User: The target is a bacterial Hfq-related domain-containing protein. Where does this antibody Fv sit on it?

Target: MTEFDTGLPSVRQVQTFIKDQQKIIIQLTTAETITGQVLWQDPQCLCVVDESNQSLLIWRQALIYIKPAP

Starting Fv: VH: QVQLQQSGPRLVRPSQTLSLTCAISGDSINSYNTAWNWIRQSPSRGLEWLGYTYGPDEDDNDYAVSVKSRITVNPDTSRNQFTLQLNSVTPEDTALYYCARNGFEIGLEYWGQGTLVTVSS VL: QSALTQPASVSGSPGQSITISCTGTSSDIGNNNFVSWYQQHPDKAPKVLLYYVNNRASGVSSRFSGSKSGNTASLTISGLQAEDQADYHCSSNAKRYVLVFGGGTKLTVL

Modelled complex:
């Protein structure tokens, strides 16, 4: 089981998105783009609620980038 | 199952410090993605969120503007509990005080039993 | 003073539908989907009913639904039952863990 290193800059940045309820855009490896807000994170996943209020559990391996939405 | 058990005095004199404790079972105060809150309720103000502590990051806390100058919410990792300290109380601080967990996706899902605190001489 | 405005009371008869409003600012309601509703029976702690405007918490009847239009969120209870008689509170998240509440609405079922 991978230990969750909450000190990593990437984990801290995602935690800031969670704390601020920041609307973000995620690019997935499938070329799909998700717009939504991150509700929580763990070592393997981000839980994102999209614009249709659907919860998505996204494995970190499927992410290309995350950026703030305008 | 997560349970929150409150303790503390029910009568506090004006100008003193109100101190309440919320003991956590079935979860850890250091659980990632959860925050530990104090809320109070009175007939005149209804429910009023007071503040939170976030176990994984001790600098991640915030308090309601109305009490920010007088309040501290402290985690106690060794006892798996957190405390409310509200300084310089007045009769306006008389209320039913709750602790609650704000976690994952579902707002304040777990609440303590409530402690009615009366501030009077 | 409550940050969110709710009617002080509403009433309805068994079987009817009622709606409770919760009005705030654009930052608290209009542009914010972190809106929740709590039910509170006498001498009990509040219990979460809805979160993210319209998602029901586990075990909550589908008779409870939520919506949001402009700066007003709404809780609708259909098929009103005697046990629905309670206080209802809306809340929104200024930040993930920073909440504001409405003043509460007393629902009477006649």
């Amino acid at each position: 089981m991978t230990e969750f290193d909450t000190g990593l800059p990437s984990v801290r940045q995602v935690q800031t998105f969670i704390k601020d309820q920041q609307k973000i855009i995620i690019q997935l490896t499938t070329a799909e783009t998700i717009t939504g807000q991150v509700l929580w994170q763990d070592p393997q996943c981000l839980c994102v609620v999209d614009e249709s209020n659907q919860s998505l559990l996204i494995w970190r391996q499927a992410l290309i980038y995350i950026k703030p939405a305008p | 199952q997560v349970q929150l058990q409150q303790s503390g005095p029910r009568l506090v004199r004006p100008s003193q410090t109100l101190s309440l404790t919320c003991a956590i079972s079935g979860d850890s105060i250091n659980s990632y993605n959860t925050a530990w809150n104090w809320i109070r309720q009175s007939p005149s103000r209804g429910l009023e969120w007071l503040g939170y502590t976030y176990g994984p990051d001790e600098d991640d806390n915030d308090y309601a503007v109305s009490v920010k100058s007088r309040i501290t919410v402290n985690p106690d990792t060794s006892r798996n509990q957190f405390t409310l300290q509200l300084n310089s109380v007045t009769p306006e601080d008389t209320a039913l005080y709750y602790c609650a967990r704000n976690g994952f996706e579902i707002g304040l899902e777990y609440w303590g039993q409530g402690t009615l605190v009366t501030v009077s001489s | 003073q409550s940050a969110l405005t709710q009617p002080a009371s509403v009433s309805g008869s068994p079987g009817q539908s009622i709606t409770i409003s919760c009005t705030g600012t654009s930052s608290d309601i209009g542009n914010n989907n972190f809106v929740s509703w709590y039910q509170q029976h006498p001498d009990k702690a509040p219990k979460v009913l809805l979160y993210y405007v319209n998602n029901r918490a586990s075990g909550v009847s589908s008779r409870f639904s939520g919506s949001k239009s402009g700066n007003t969120a709404s809780l609708t209870i259909s098929g009103l039952q005697a046990e629905d008689q309670a206080d209802y509170h809306c809340s929104s998240n200024a930040k993930r863990y920073v909440l504001v509440f409405g003043g509460g609405t007393k629902l009477t079922v006649l």

Model: It covers target helix residues Q15 and I18 to D20, loop residues F4 and Q21, and strands bearing Q37, L39 to Q41, V49 and N53 to S55. Numbering is sequential along each chain. All structures and binding changes here are computed, not measured.

User: Heavy-chain Y32 touches target F4, T6, Q15 and Q41, hydrogen-bonding to Q15. Is binding preserved, improved, or reduced following Y32N?

Model: Improved, by prediction, so this becomes the parent sequence. N32 keeps F4 and bonds to the target's Q41 backbone, while heavy-chain Y54 takes over Q15. That rearrangement may explain the gain.

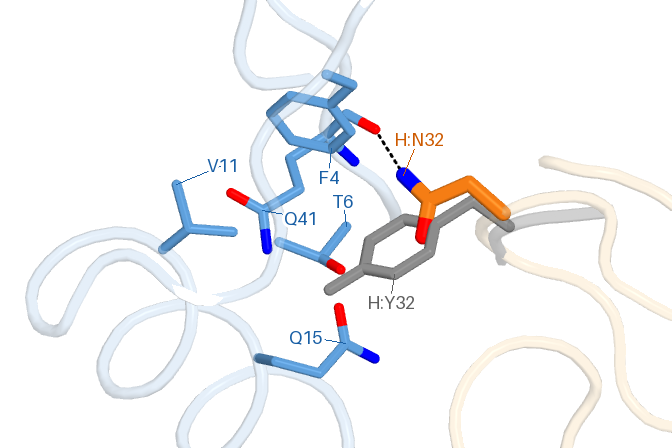
Heavy-chain Y32N near target F4, Q15 and Q41, with the old side chain gray, the new orange and the target blue. The close-ups each come from a single predicted structure, whose polar contacts are dashed; a bond that most other predictions lack is treated as absent in the text.

User: Light-chain N55 grazes target N53 and S55. Should N55L go into affinity maturation?

Model: No; it is predicted to undermine binding severely. No reliable pose emerges, so the cause is unclear.

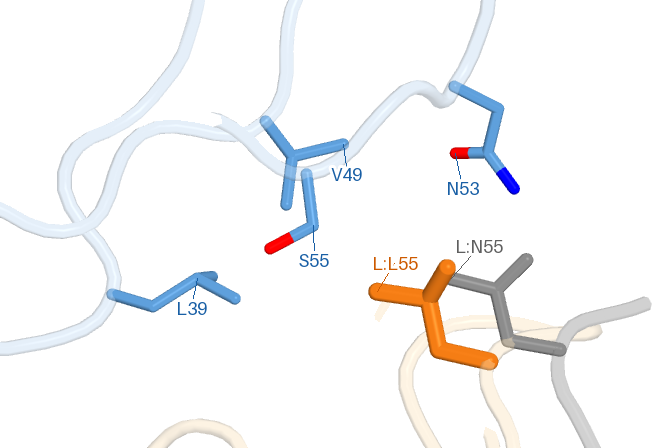
Light-chain N55L near target V49, N53 and S55.

User: Heavy-chain N32 meets target F4 and Q41. Is N32Y with light-chain N55L likely to make the binder stickier?

Model: No, likely less sticky. Y32 reclaims target Q15 from heavy-chain Y54, L55 only brushes target N53, and heavy-chain E105 loses target C47 and S55, possibly adding to the cost.

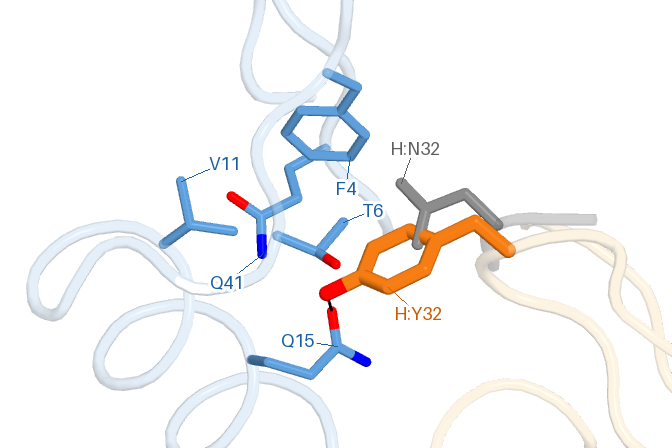
Heavy-chain N32Y near target F4, T6 and Q15.

User: Heavy-chain G107 has no lasting target contact. How does binding fare following G107P with light-chain N55L?

Model: Predicted binding improves, and both swaps enter the parent sequence. P107 stays off the target, and L55 skims target V49 and N53. Since N55L alone hurts, proline appears responsible, perhaps by stiffening CDR-H3.

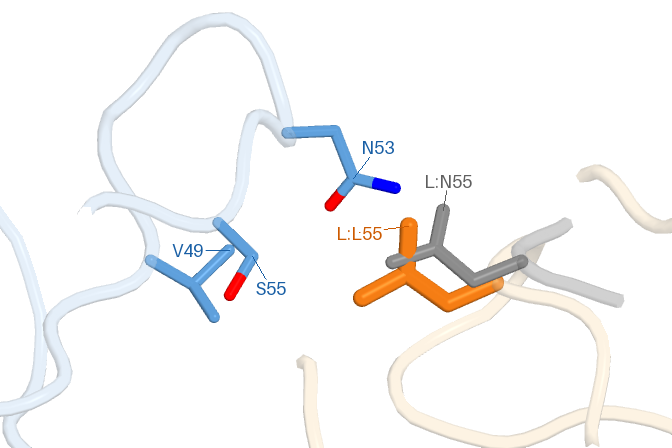
Light-chain N55L beside target V49, N53 and S55.

User: Heavy-chain E105 contacts target L39 and S55; light-chain F34 lies against target Q21, Q37 and L39. Should E105D and F34S go forward?

Model: No; predicted binding falls sharply. D105 merely grazes target W40, and S34 bonds to Q21 without replacing the ring's packing. Both shorter side chains leave L39, a plausible cause.

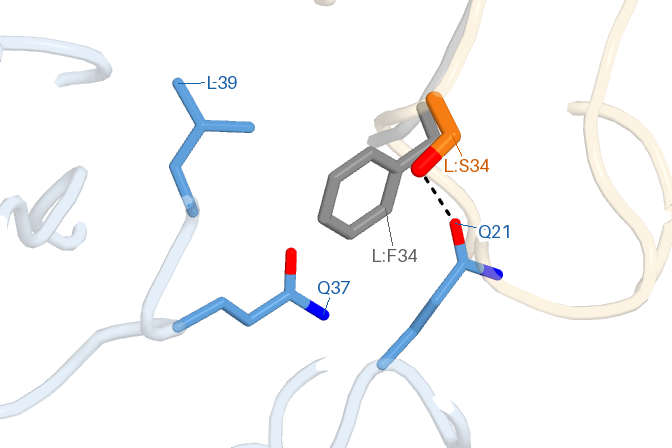
Light-chain F34S near target Q21, Q37 and L39.

User: Heavy-chain F104 rests on target W40, while light-chain L55 skims target V49 and N53. Are F104P and L55R likely to make the binder stickier?

Model: Yes, likely stickier, and both join the parent sequence. P104 keeps W40. R55 lies against V49 and hydrogen-bonds to target N53 and S55. Arginine's reach and polar tip seem to suit these strands, though this trial cannot separate the swaps.

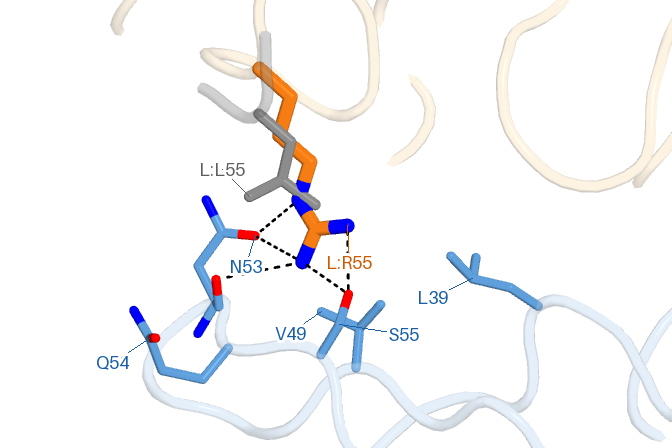
Light-chain L55R near target V49, N53 and S55.

User: Light-chain F34 covers target Q21, Q37 and L39. Is binding preserved, improved, or reduced following F34E?

Model: Reduced, in the prediction. E34 bonds to Q21 but leaves Q37 and L39. A carboxylate is probably a poor partner for that leucine.

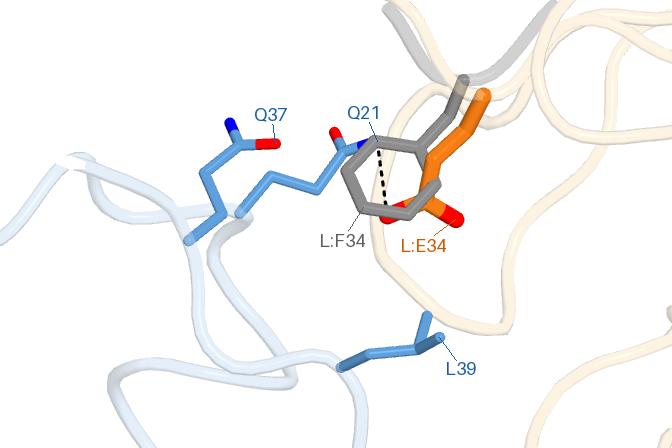
Light-chain F34E near target Q21, Q37 and L39.

User: Heavy-chain Y54 bonds to target Q15, and light-chain R55 holds target V49, N53 and S55. Should Y54W and R55Y go into maturation?

Model: No; they are predicted to weaken binding greatly. W54 touches Q15 without the hydrogen bond. Y55 still bonds to N53 and S55 but leaves V49, and light-chain K95 loses its salt bridge to target D20. Either bulky ring could be responsible.

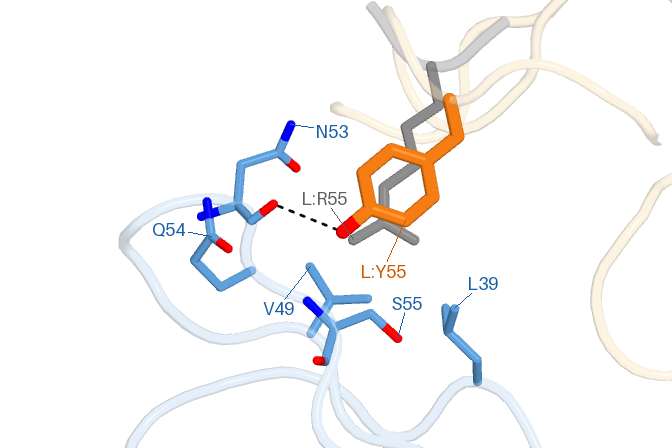
Light-chain R55Y near target V49, N53 and S55.

User: With light-chain R55 on those strands and K95 paired with target D20, are R55T and K95N likely to add stickiness?

Model: No, the binder is likely less sticky. T55 hardly reaches target N53, and N95 only brushes target K19 and Q21. Lost reach and charge apparently outweigh new contacts from light-chain Y52 and Y97.

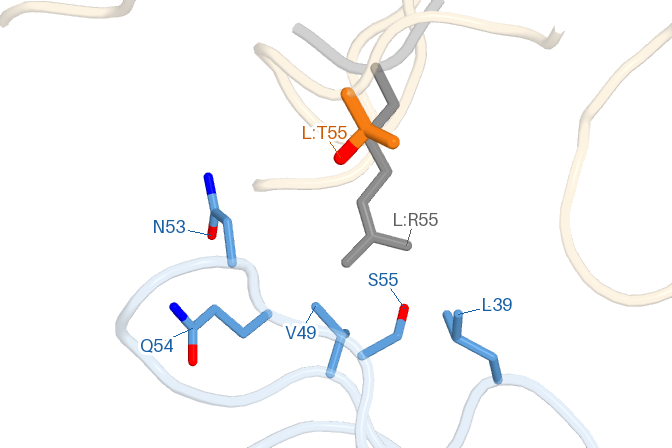
Light-chain R55T near target V49, N53 and S55.

User: Heavy-chain N32 now only grazes target F4. Is binding preserved, improved, or reduced following N32Y alone?

Model: Preserved, by prediction, and the parent sequence stays. Y32 rests on F4 and bonds to its backbone, while heavy-chain Y54 loses its bond to target Q15. Asparagine's earlier advantage seems to depend on context.

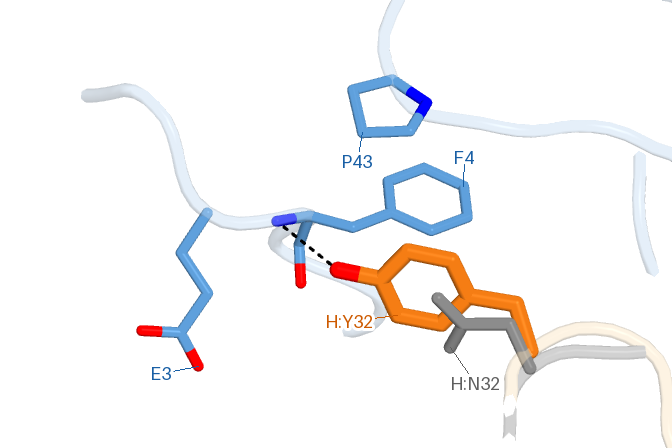
Heavy-chain N32Y near target E3, F4 and P43.

User: Light-chain R96 lies along target I18, K19 and Q21, and light-chain F34 spans target Q21, Q37 and L39. Should F34R and R96F go forward?

Model: No; computed binding drops steeply. R34 bonds to Q21 and Q37 but leaves L39. F96 scarcely meets K19, losing the backbone bonds to K19 and Q21. Both losses may matter.

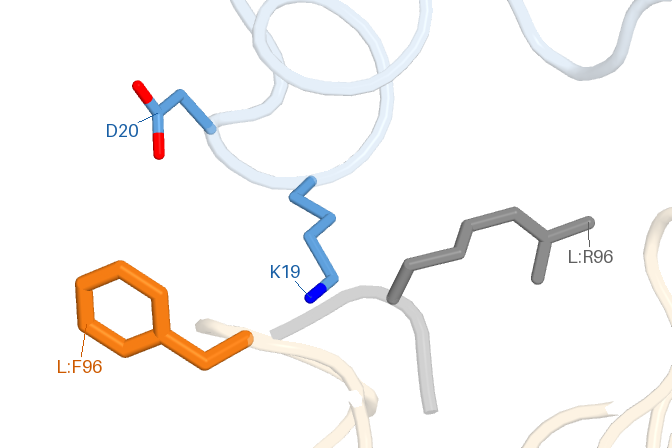
Light-chain R96F near target K19 and D20, with the old binder laid onto the new pose.

User: Heavy-chain Y52 brushes target K19, and light-chain R55 engages target V49, N53 and S55. Are Y52I and R55G likely to make the binder stickier?

Model: No, likely far less sticky. Neither new residue keeps a stable contact, and the binder shifts. Heavy-chain E58 gains a salt bridge to K19, apparently too little to offset what is lost.

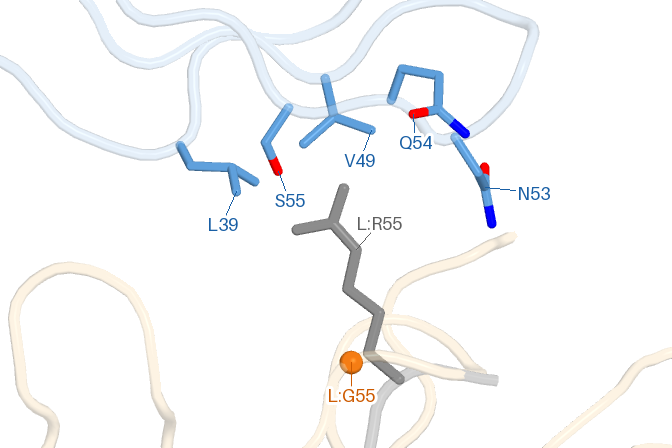
Light-chain R55G near target V49, N53 and S55.

User: Heavy-chain N33 sits against target W40 and bonds to the Q41 backbone. What happens to binding following N33H?

Model: It is predicted to be greatly reduced. H33 keeps both interactions and adds packing against Q41, while light-chain R96 loses packing against target Q21. These contacts do not explain so large a drop.

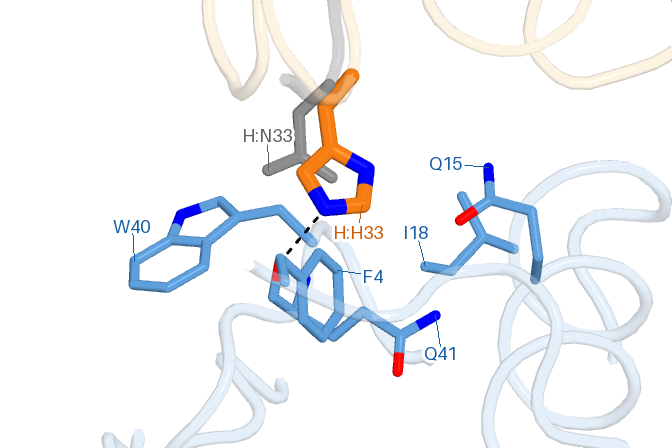
Heavy-chain N33H near target W40 and Q41.

User: Light-chain N93 bonds to target Q21, which light-chain F34 also touches. Should F34Y and N93H go into maturation?

Model: No; they are expected to undermine binding. Y34 keeps target Q21 and L39 but loses Q37, and H93 retains only its backbone bond. The fit around Q21 may leave little room for larger side chains.

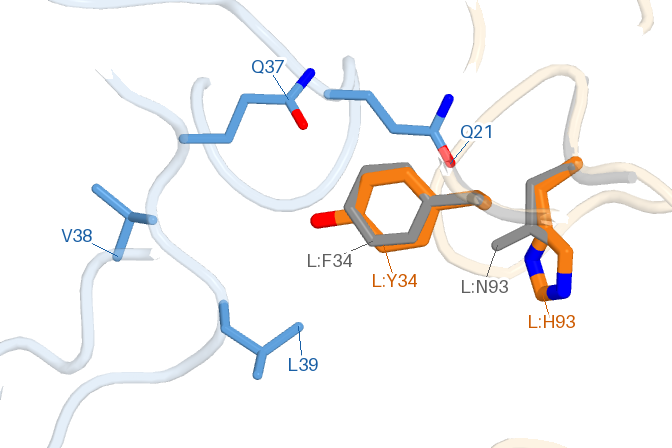
Light-chain F34Y and N93H near target Q21, Q37 and L39.

User: Light-chain N31 and L99 make no consistent target contact. Are N31S and L99P likely to make the binder stickier?

Model: No, likely unchanged, so neither is kept. Neither new residue engages the target, which may explain the tolerance, although light-chain K95 loses its salt bridge.

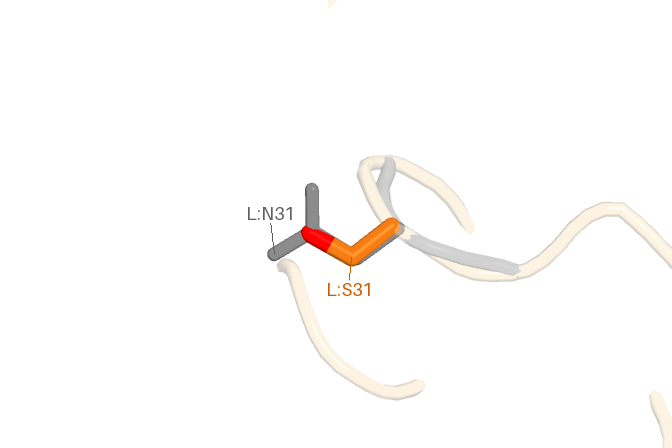
Light-chain N31S, with no target residue close enough to draw.

User: Light-chain N33 grazes target Q37, and light-chain R96 contacts target I18, K19 and Q21. Is binding preserved, improved, or reduced following N33P and R96Q?

Model: Much reduced, by prediction. P33 settles against Q37, while Q96 keeps I18 and K19 but loses Q21. Light-chain Y52 also loses its bond to Q37. The missing arginine, a proline-distorted loop, or both could be at fault.

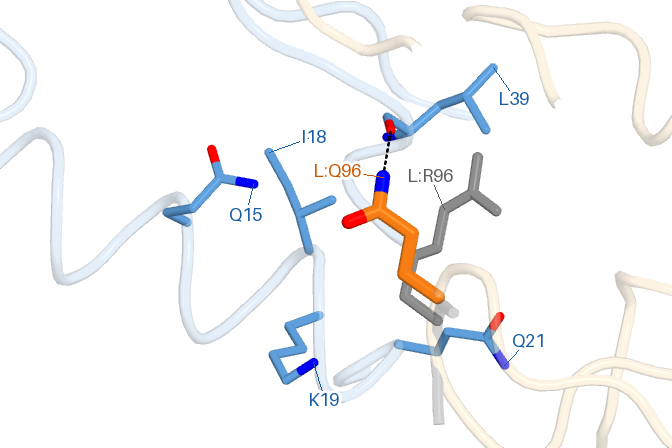
Light-chain R96Q near target I18, K19 and Q21.

User: Heavy-chain P104 and E105 rest on target W40 and L39, respectively. Should P104L and E105T go forward?

Model: No; modelled binding weakens. Both replacements keep their partners, though light-chain Y52 slips off L39. The contacts offer little further explanation.

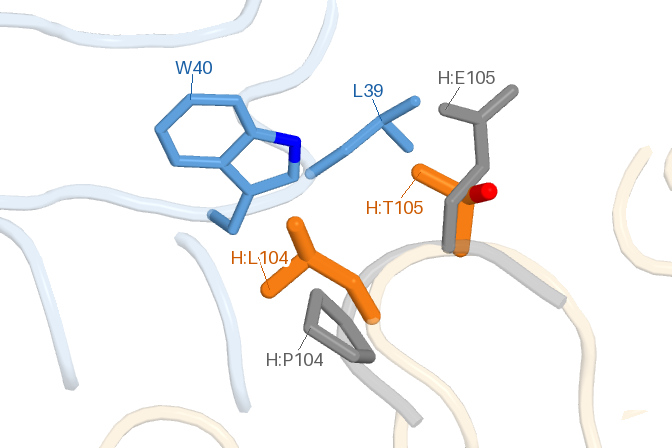
Heavy-chain P104L and E105T near target L39 and W40.

User: Which design comes out best?

Model: The one carrying heavy-chain Y32N, F104P and G107P with light-chain N55R. Its predicted binding is far better than the start's, and its interface is confidently modelled.

Best design: VH: QVQLQQSGPRLVRPSQTLSLTCAISGDSINSNNTAWNWIRQSPSRGLEWLGYTYGPDEDDNDYAVSVKSRITVNPDTSRNQFTLQLNSVTPEDTALYYCARNGPEIPLEYWGQGTLVTVSS VL: QSALTQPASVSGSPGQSITISCTGTSSDIGNNNFVSWYQQHPDKAPKVLLYYVNRRASGVSSRFSGSKSGNTASLTISGLQAEDQADYHCSSNAKRYVLVFGGGTKLTVL

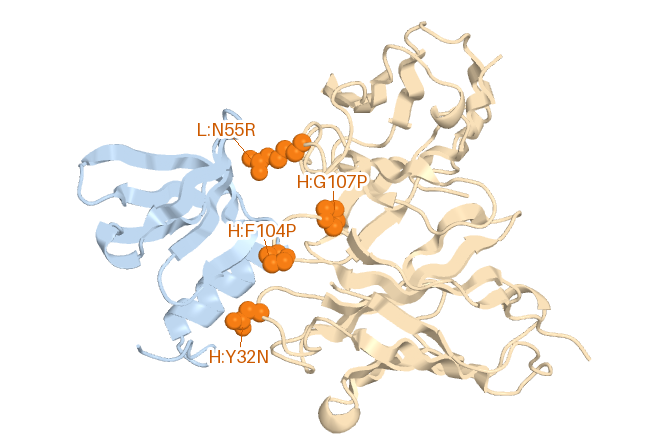
The final complex, target pale blue and binder pale orange, with side chains that differ from the start as orange spheres.

User: What does this target want from a binder?

Model: The predictions favor nonpolar packing on target L39 and W40, surrounded by hydrogen bonds. On the light chain, that means the F34 ring across target Q21, Q37 and L39, and a small amide, N93, bonding to Q21. Long arginines suit the flanks: light-chain R55 reaches target V49, N53 and S55, while light-chain R96 follows target I18, K19 and Q21.

On the heavy chain, they favor compact N33 at target W40 and Q41, and prolines at 104 and 107, possibly for loop shape. Heavy-chain Y54 bonds to target Q15 and heavy-chain D60 pairs with target K19, while heavy-chain position 32 accepts asparagine or tyrosine in this design.

The predictions argue against histidine at heavy-chain 33, small or charged residues at light-chain 34, and replacing either arginine. Much of that evidence comes from paired swaps, so individual contributions remain uncertain.